User: The target is an AraC family transcriptional regulator from Cohnella rhizosphaerae.

Target sequence: MLSYVHEHYRNEISLYDLADYLNLSRNYVSTLFKNAVGRNFKDYVGEYRFRQACALIQDNPDLKLKEVADQVGCNTEILTRLFTRHAGMLPSDYQQMCKKKEKADD

Starting nanobody, numbered sequentially along the chain: EVQLVESGGGLVQAGGSLRLSCAASGRTDELSRMGWFRQAPGKERTFVARINLSFGTTYYADSVKGRFTISRDNAKNTVYLQMNSLKPEDTAIYYCAARAYYNPGRSYDYWGQGTQVTVSS

Here is the predicted structure of the unmutated complex.
């Protein structure tokens, strides 16, 4: 289940897509995912996209945030919500901190 | 919390090779980057190499390009530094370091205790 999310998160994916991949019913997969992963599918995919966005910004701090969002399968509004929820700051604030720190490292 | 443990250091003759390992344990799925630094006696700690754990992109200090290679295992829990064509100038304590995705204010959040590499002429 997790390998499917990690491979396809850049596209719009749903429980229907995962259930079709596993050849199982949607209701069964929803329960199975929650029990095995400890989180619902939508929340897991969102946090995974957030982690990928963080890693992308860390190495490419001059990348435009629209491009970051596109590369992790969301738009800038969703990206803002992910960063507010998981990092407690705006994506632009996160990016600015990465730019300052990257210069000090090099 | 994440713990980093280096291994593979030792004494080697100039021109020789060593392979360093860094095993990460704990909440390793929160790591976005791992890398290597080194500190020679009486000098500041300097960057050697790093790898992006999400995308696999690697970066090297100019002094080690073409001689050192950073890599990771399939599970992303262990990174390696293959050190070829070693020179006496490579003598240092080598530290593993890791960065988490949640802390943009630091280049690295976790550090190992280091492993000694000594290159004799």
């Amino acid at each position: 289940m997790l390998s499917y999310v990690h491979e396809h998160y850049r596209n719009e994916i749903s429980l229907y897509d995962l259930a079709d991949y596993l050849n199982l019913s949607r209701n069964y997969v929803s329960t199975l995912f929650k029990n095995a992963v400890g989180r619902n599918f939508k929340d897991y995919v969102g946090e995974y996209r957030f982690r990928q966005a963080c890693a992308l910004i860390q190495d490419n701090p001059d990348l435009k945030l629209k491009e970051v969002a596109d590369q992790v399968g969301c738009n800038t509004e969703i990206l803002t919500r992910l960063f507010t929820r998981h990092a407690g700051m705006l994506p632009s604030d996160y990016q600015q901190m990465c730019k300052k720190k990257e210069k000090a490292d090099d | 919390e994440v713990q980093l443990v280096e291994s593979g250091g030792g004494l080697v003759q100039a021109g020789g090779s060593l392979r360093l390992s860094c095993a990460a344990s704990g909440r390793t799925d929160e790591l976005s980057r791992m890398g290597w630094f080194r500190q020679a006696p009486g000098k500041e700690r300097t960057f050697v190499a790093r790898i992006n754990l999400s995308f696999g992109t690697t970066y090297y200090a100019d002094s080690v390009k073409g001689r050192f290679t950073i890599s990771r295992d399939n599970a992303k829990n262990t990174v390696y530094l293959q050190m070829n064509s070693l020179k006496p100038e490579d003598t240092a304590i080598y530290y593993c370091a890791a960065r988490a995705y949640y802390n943009p204010g630091r280049s690295y959040d976790y550090w190992g205790q280091g492993t000694q590499v000594t290159v004799s002429s």

The structures and binding outcomes are all predictions, with no experimental measurements behind them.

The first step is P104R in the binder's CDR3, where proline rests against target M89, Y94 and M97. Does it sacrifice binding strength?

Model: Yes, predicted strength drops sharply. The arginine cannot be placed reliably, so the cause is uncertain, but proline's compact, rigid ring may suit this hydrophobic patch.

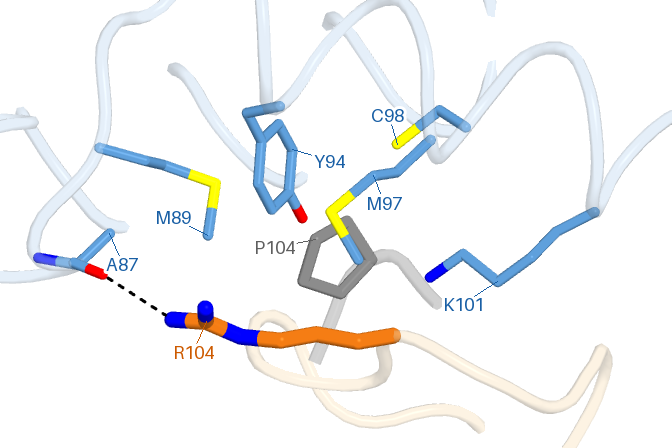
P104R, with the old side chain gray, the new one orange, and target residues including M89, Y94 and M97 blue. Dashes in these pictures mark polar contacts in a single prediction; some don't hold up in repeat predictions, and the text doesn't count them.

User: R99 in CDR3 leans on target Q58. Is the R99K variant a tighter or a looser binder?

Model: Tighter, by prediction, so it becomes the reference for subsequent substitutions. Lysine still meets Q58, while binder R33 trades target E102 for D106, and framework F37 and F47 reach target D105 and D106. A smaller cation may let the interface resettle.

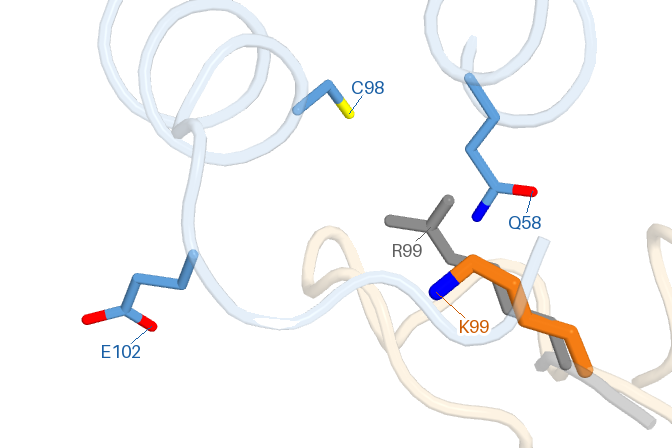
R99K beside target Q58, C98 and E102.

User: Y101 in CDR3 contacts target F50, R51 and C54, hydrogen-bonds to R51, and bonds through its backbone to Q58 and Y94. Is Y101W predicted to bind more strongly?

Model: No, it appears to bind more weakly. Tryptophan keeps the packing and backbone bonds but loses the R51 bond, and binder R106 releases target A104 and D105. The extra bulk may displace the loop.

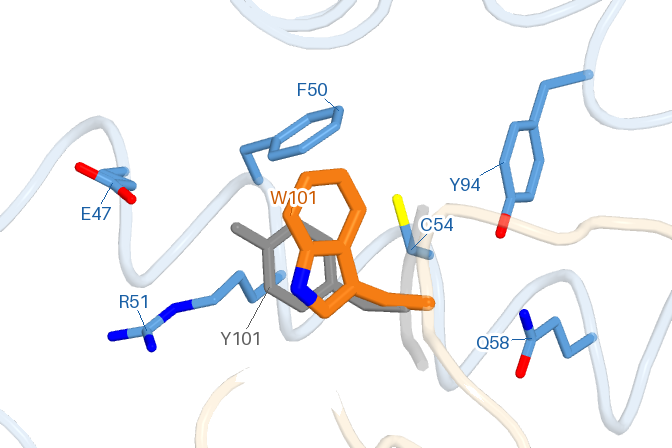
Y101W among target F50, R51 and C54.

User: How would Y101V, replacing that same tyrosine, change the interaction?

Model: It likely wouldn't change predicted binding, so tyrosine stays. Valine retains target R51, C54 and the backbone bond to Y94, while binder Y102 picks up target F50. A smaller hydrophobic residue seems sufficient.

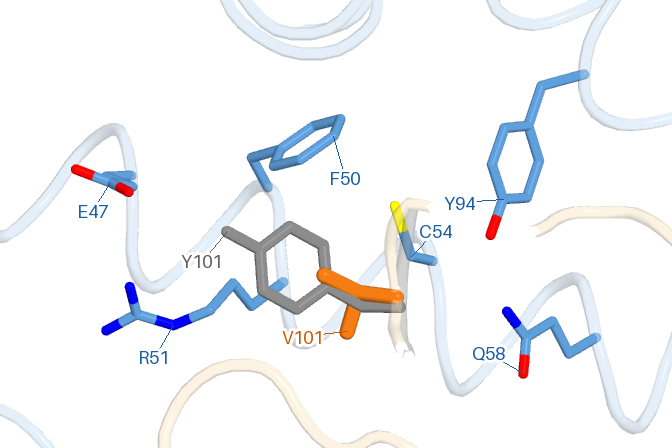
Y101V with target F50, R51, C54 and Y94.

User: F55 in CDR2 covers target Q52, A55 and L56, and S107 in CDR3 grazes target D105. Does F55L+S107Y sacrifice strength?

Model: Yes, the predicted loss is large. Leucine meets target L56 and D59, and tyrosine meets A104. Binder R33 loses its salt bridges, and binder F37 leaves target D105. Those losses may explain the drop, but neither substitution can be blamed alone.

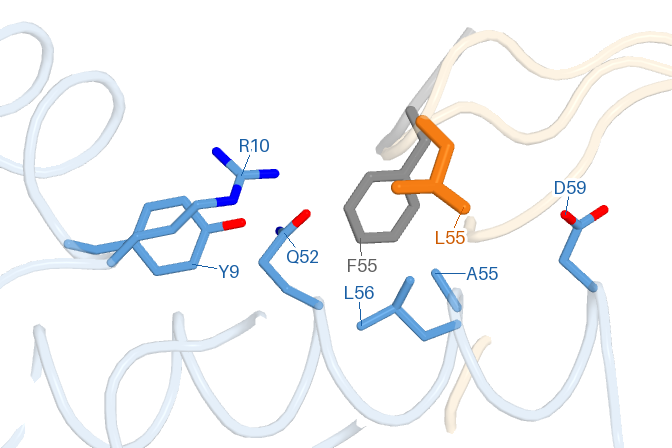
F55L near target Q52, A55, L56 and D59.

User: Y102 in CDR3 has no stable contact with the target. Relative to the reference, is Y102L tighter or looser?

Model: It is predicted to be tighter, and joins R99K in the reference. Leucine nestles against target F50 and A87, while binder Y101 gains target A55 and gives up F50 and its R51 hydrogen bond. Leucine probably fits this nonpolar patch better.

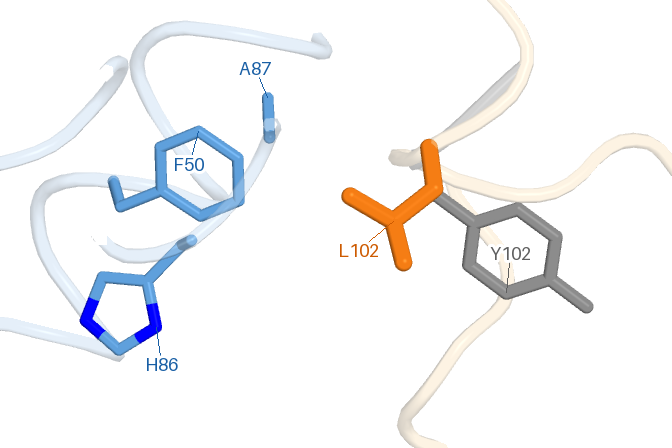
Y102L beside target F50, H86 and A87.

User: In CDR3, the A100 backbone hydrogen-bonds to target Q58, and G105 brushes target M97. Is A100L+G105S predicted to bind more strongly?

Model: Yes, it appears stronger, and both substitutions enter the reference. The contacts are unchanged, so they explain neither the gain nor which substitution supplies it.

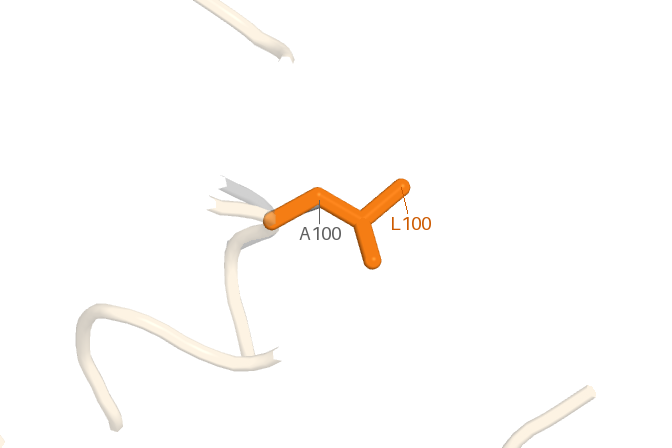
A100L, with no target residue near enough to draw.

User: D29 in CDR1 holds target R51 through a salt bridge and a backbone hydrogen bond. How would D29E change the interaction?

Model: Predicted strength is about the same, so aspartate stays. Glutamate keeps only the backbone bond, suggesting that the salt bridge adds little.

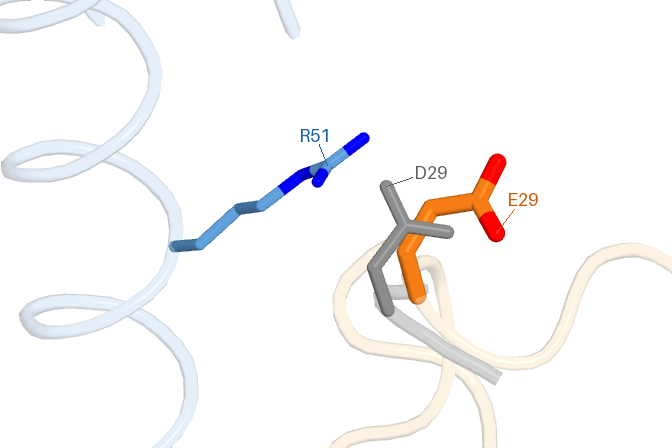
D29E next to target R51.

User: E30 in CDR1 skims target R51, and the backbone of N103 in CDR3 bonds to target Q58. Does E30P+N103G sacrifice strength?

Model: Yes, modelled binding is far weaker, with no dependable pose to inspect. Proline restricts a backbone and glycine loosens it, so either could disturb its loop.

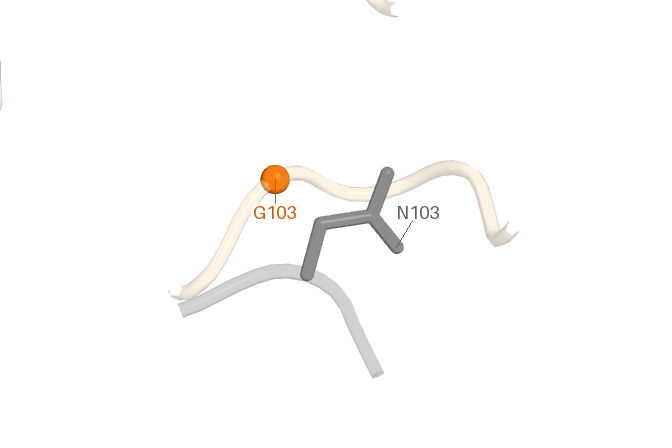
N103G, with no target residue within drawing range.

User: Binder S105 makes only glancing contact with target M97. Is S105N tighter or looser than the reference?

Model: Neither; computed affinity roughly matches, and serine stays. Asparagine touches M97 just as lightly, which suggests a peripheral position.

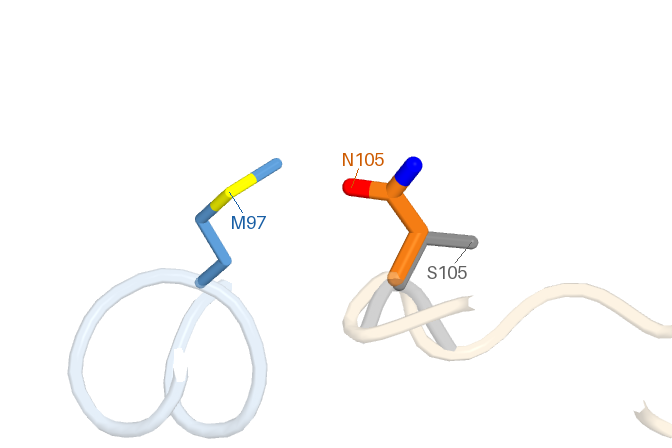
S105N near target M97.

User: N52 in CDR2 lies against target D59 and hydrogen-bonds to it and to the A55 backbone. Is N52F predicted to bind more strongly?

Model: No, it appears to bind far more weakly. Its pose is uncertain, but a phenyl ring cannot make those hydrogen bonds and may crowd the site.

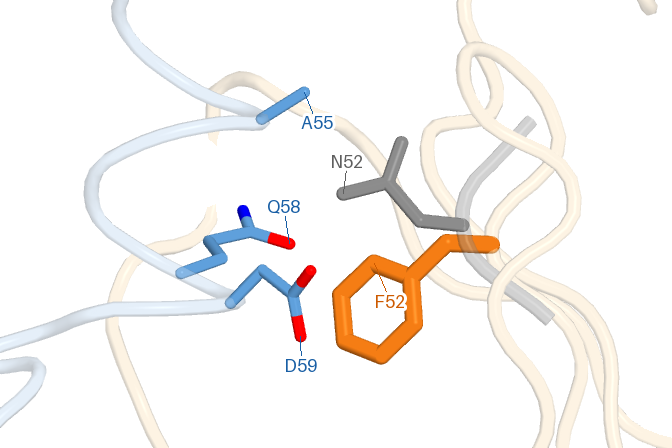
N52F with target A55, Q58 and D59.

User: How would F55Y change the interaction, where the binder's ring covers target Q52, A55 and L56?

Model: It is expected to make little difference, so phenylalanine stays. Tyrosine preserves that packing and adds a hydrogen bond to the Q52 backbone. The shared ring probably matters more than the hydroxyl.

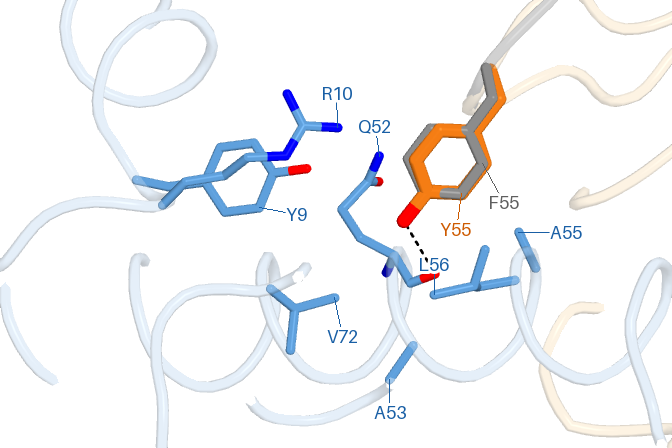
F55Y against target Q52, A55 and L56.

User: R33 in CDR1 forms salt bridges with target D59 and D106 and bonds to the Q58 backbone. Does R33N sacrifice strength?

Model: No, predicted strength is preserved, though the reference keeps arginine. Asparagine hydrogen-bonds to Q58, and binder Y59 gains a bond to target D59, perhaps offsetting the lost bridges.

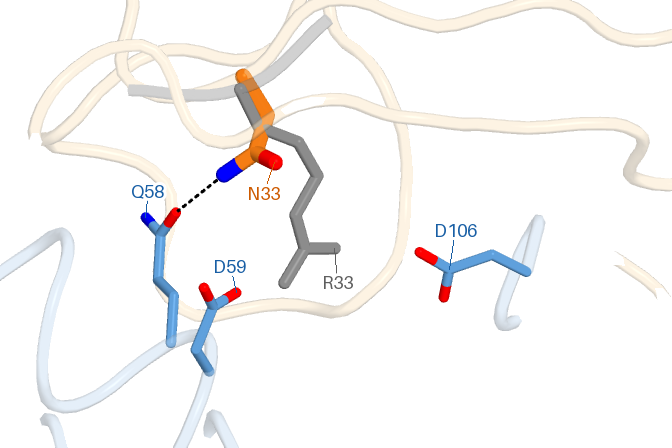
R33N beside target Q58, D59 and D106.

User: Back at binder N52, with its bonds to target A55 and D59, is N52R tighter or looser?

Model: Much looser, by prediction. Arginine touches A55 and forms a salt bridge with D59, but the A55 backbone bond disappears and binder F55 loses its packing. As with phenylalanine, a large side chain seems a poor replacement for asparagine.

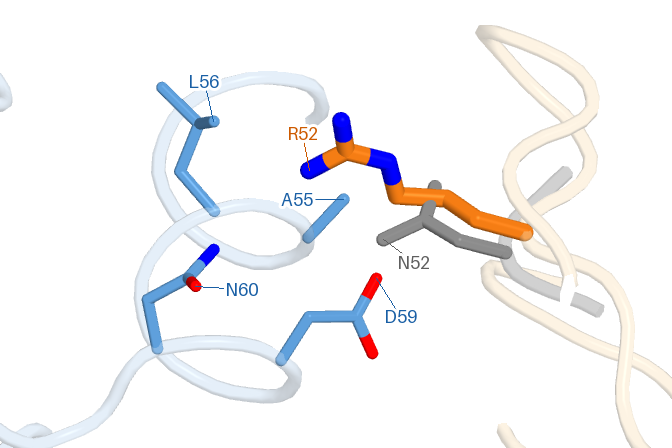
N52R among target A55, L56, D59 and N60.

User: Binder Y101 now sits against target R51, C54 and A55, with backbone bonds to Q58 and Y94. Is Y101D predicted to bind more strongly?

Model: No, it appears far weaker, although aspartate keeps all those contacts except A55. Since valine is tolerated, the likely cost is burying a charge rather than losing size.

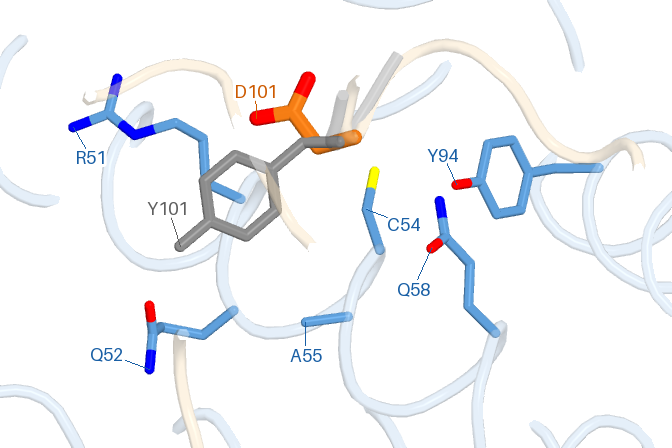
Y101D with target R51, C54, A55, Q58 and Y94.

User: S32 in CDR1 touches target A55 and hydrogen-bonds to Q58. How would S32F change the interaction?

Model: It would weaken it, according to the prediction. Phenylalanine contacts both residues but loses the hydrogen bond, and binder L100 loses its backbone bond to Q58. Binder K99 gains a bond there, yet the ring probably disrupts this polar network overall.

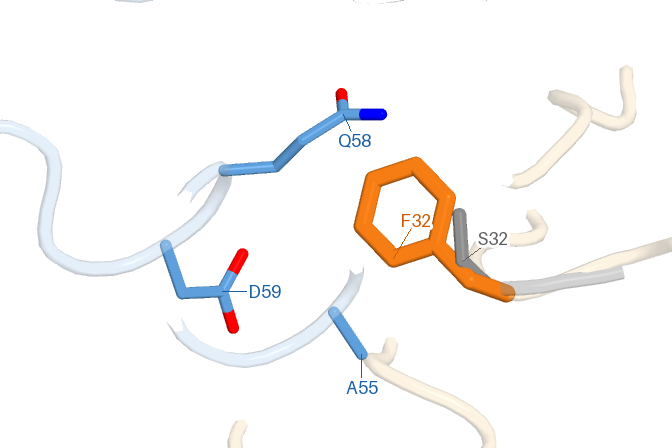
S32F beside target A55, Q58 and D59.

User: Binder P104 now rests on target Y94 and M97 and shares a backbone hydrogen bond with C98. Does P104R sacrifice strength in this reference?

Model: Yes, predicted strength falls. Arginine only grazes target K101. Binder L102 and N103 gain contacts, but R33, F37 and F47 lose theirs with target D105 or D106. Proline again seems to help seat the loop.

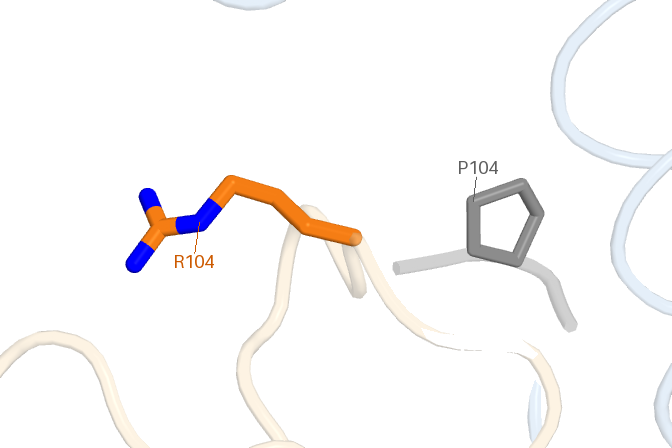
P104R, with the old binder overlaid on the new pose and no target residue near enough to draw.

User: Which design comes out best?

Model: The one carrying R99K+A100L+Y102L+G105S, which is predicted to bind far better than the starting nanobody.

Final sequence: EVQLVESGGGLVQAGGSLRLSCAASGRTDELSRMGWFRQAPGKERTFVARINLSFGTTYYADSVKGRFTISRDNAKNTVYLQMNSLKPEDTAIYYCAAKLYLNPSRSYDYWGQGTQVTVSS

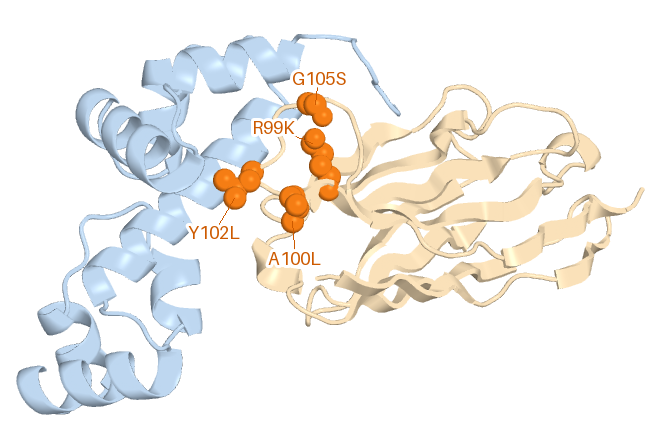
The final complex, with the target pale blue, the binder pale orange and the substituted side chains as orange spheres.

User: What does this target want from a binder?

Model: The predictions favor small polar side chains at binder S32 and N52, hydrogen-bonding to the target helix at A55, Q58 and D59, with the CDR3 backbone also holding Q58. They favor uncharged packing around these bonds: tyrosine or valine at binder 101 against target R51 and C54, leucine at 102 against F50 and A87, and proline at 104 against Y94 and M97. Phenylalanine and tyrosine serve about equally at binder 55.

They also prefer binder K99 and the pair L100 and S105, in a pose where framework F37 and F47 meet the target's acidic tail. They disfavor bulk at binder 32 or 52, aspartate or tryptophan at 101, arginine at 104, and the combinations F55L+S107Y and E30P+N103G.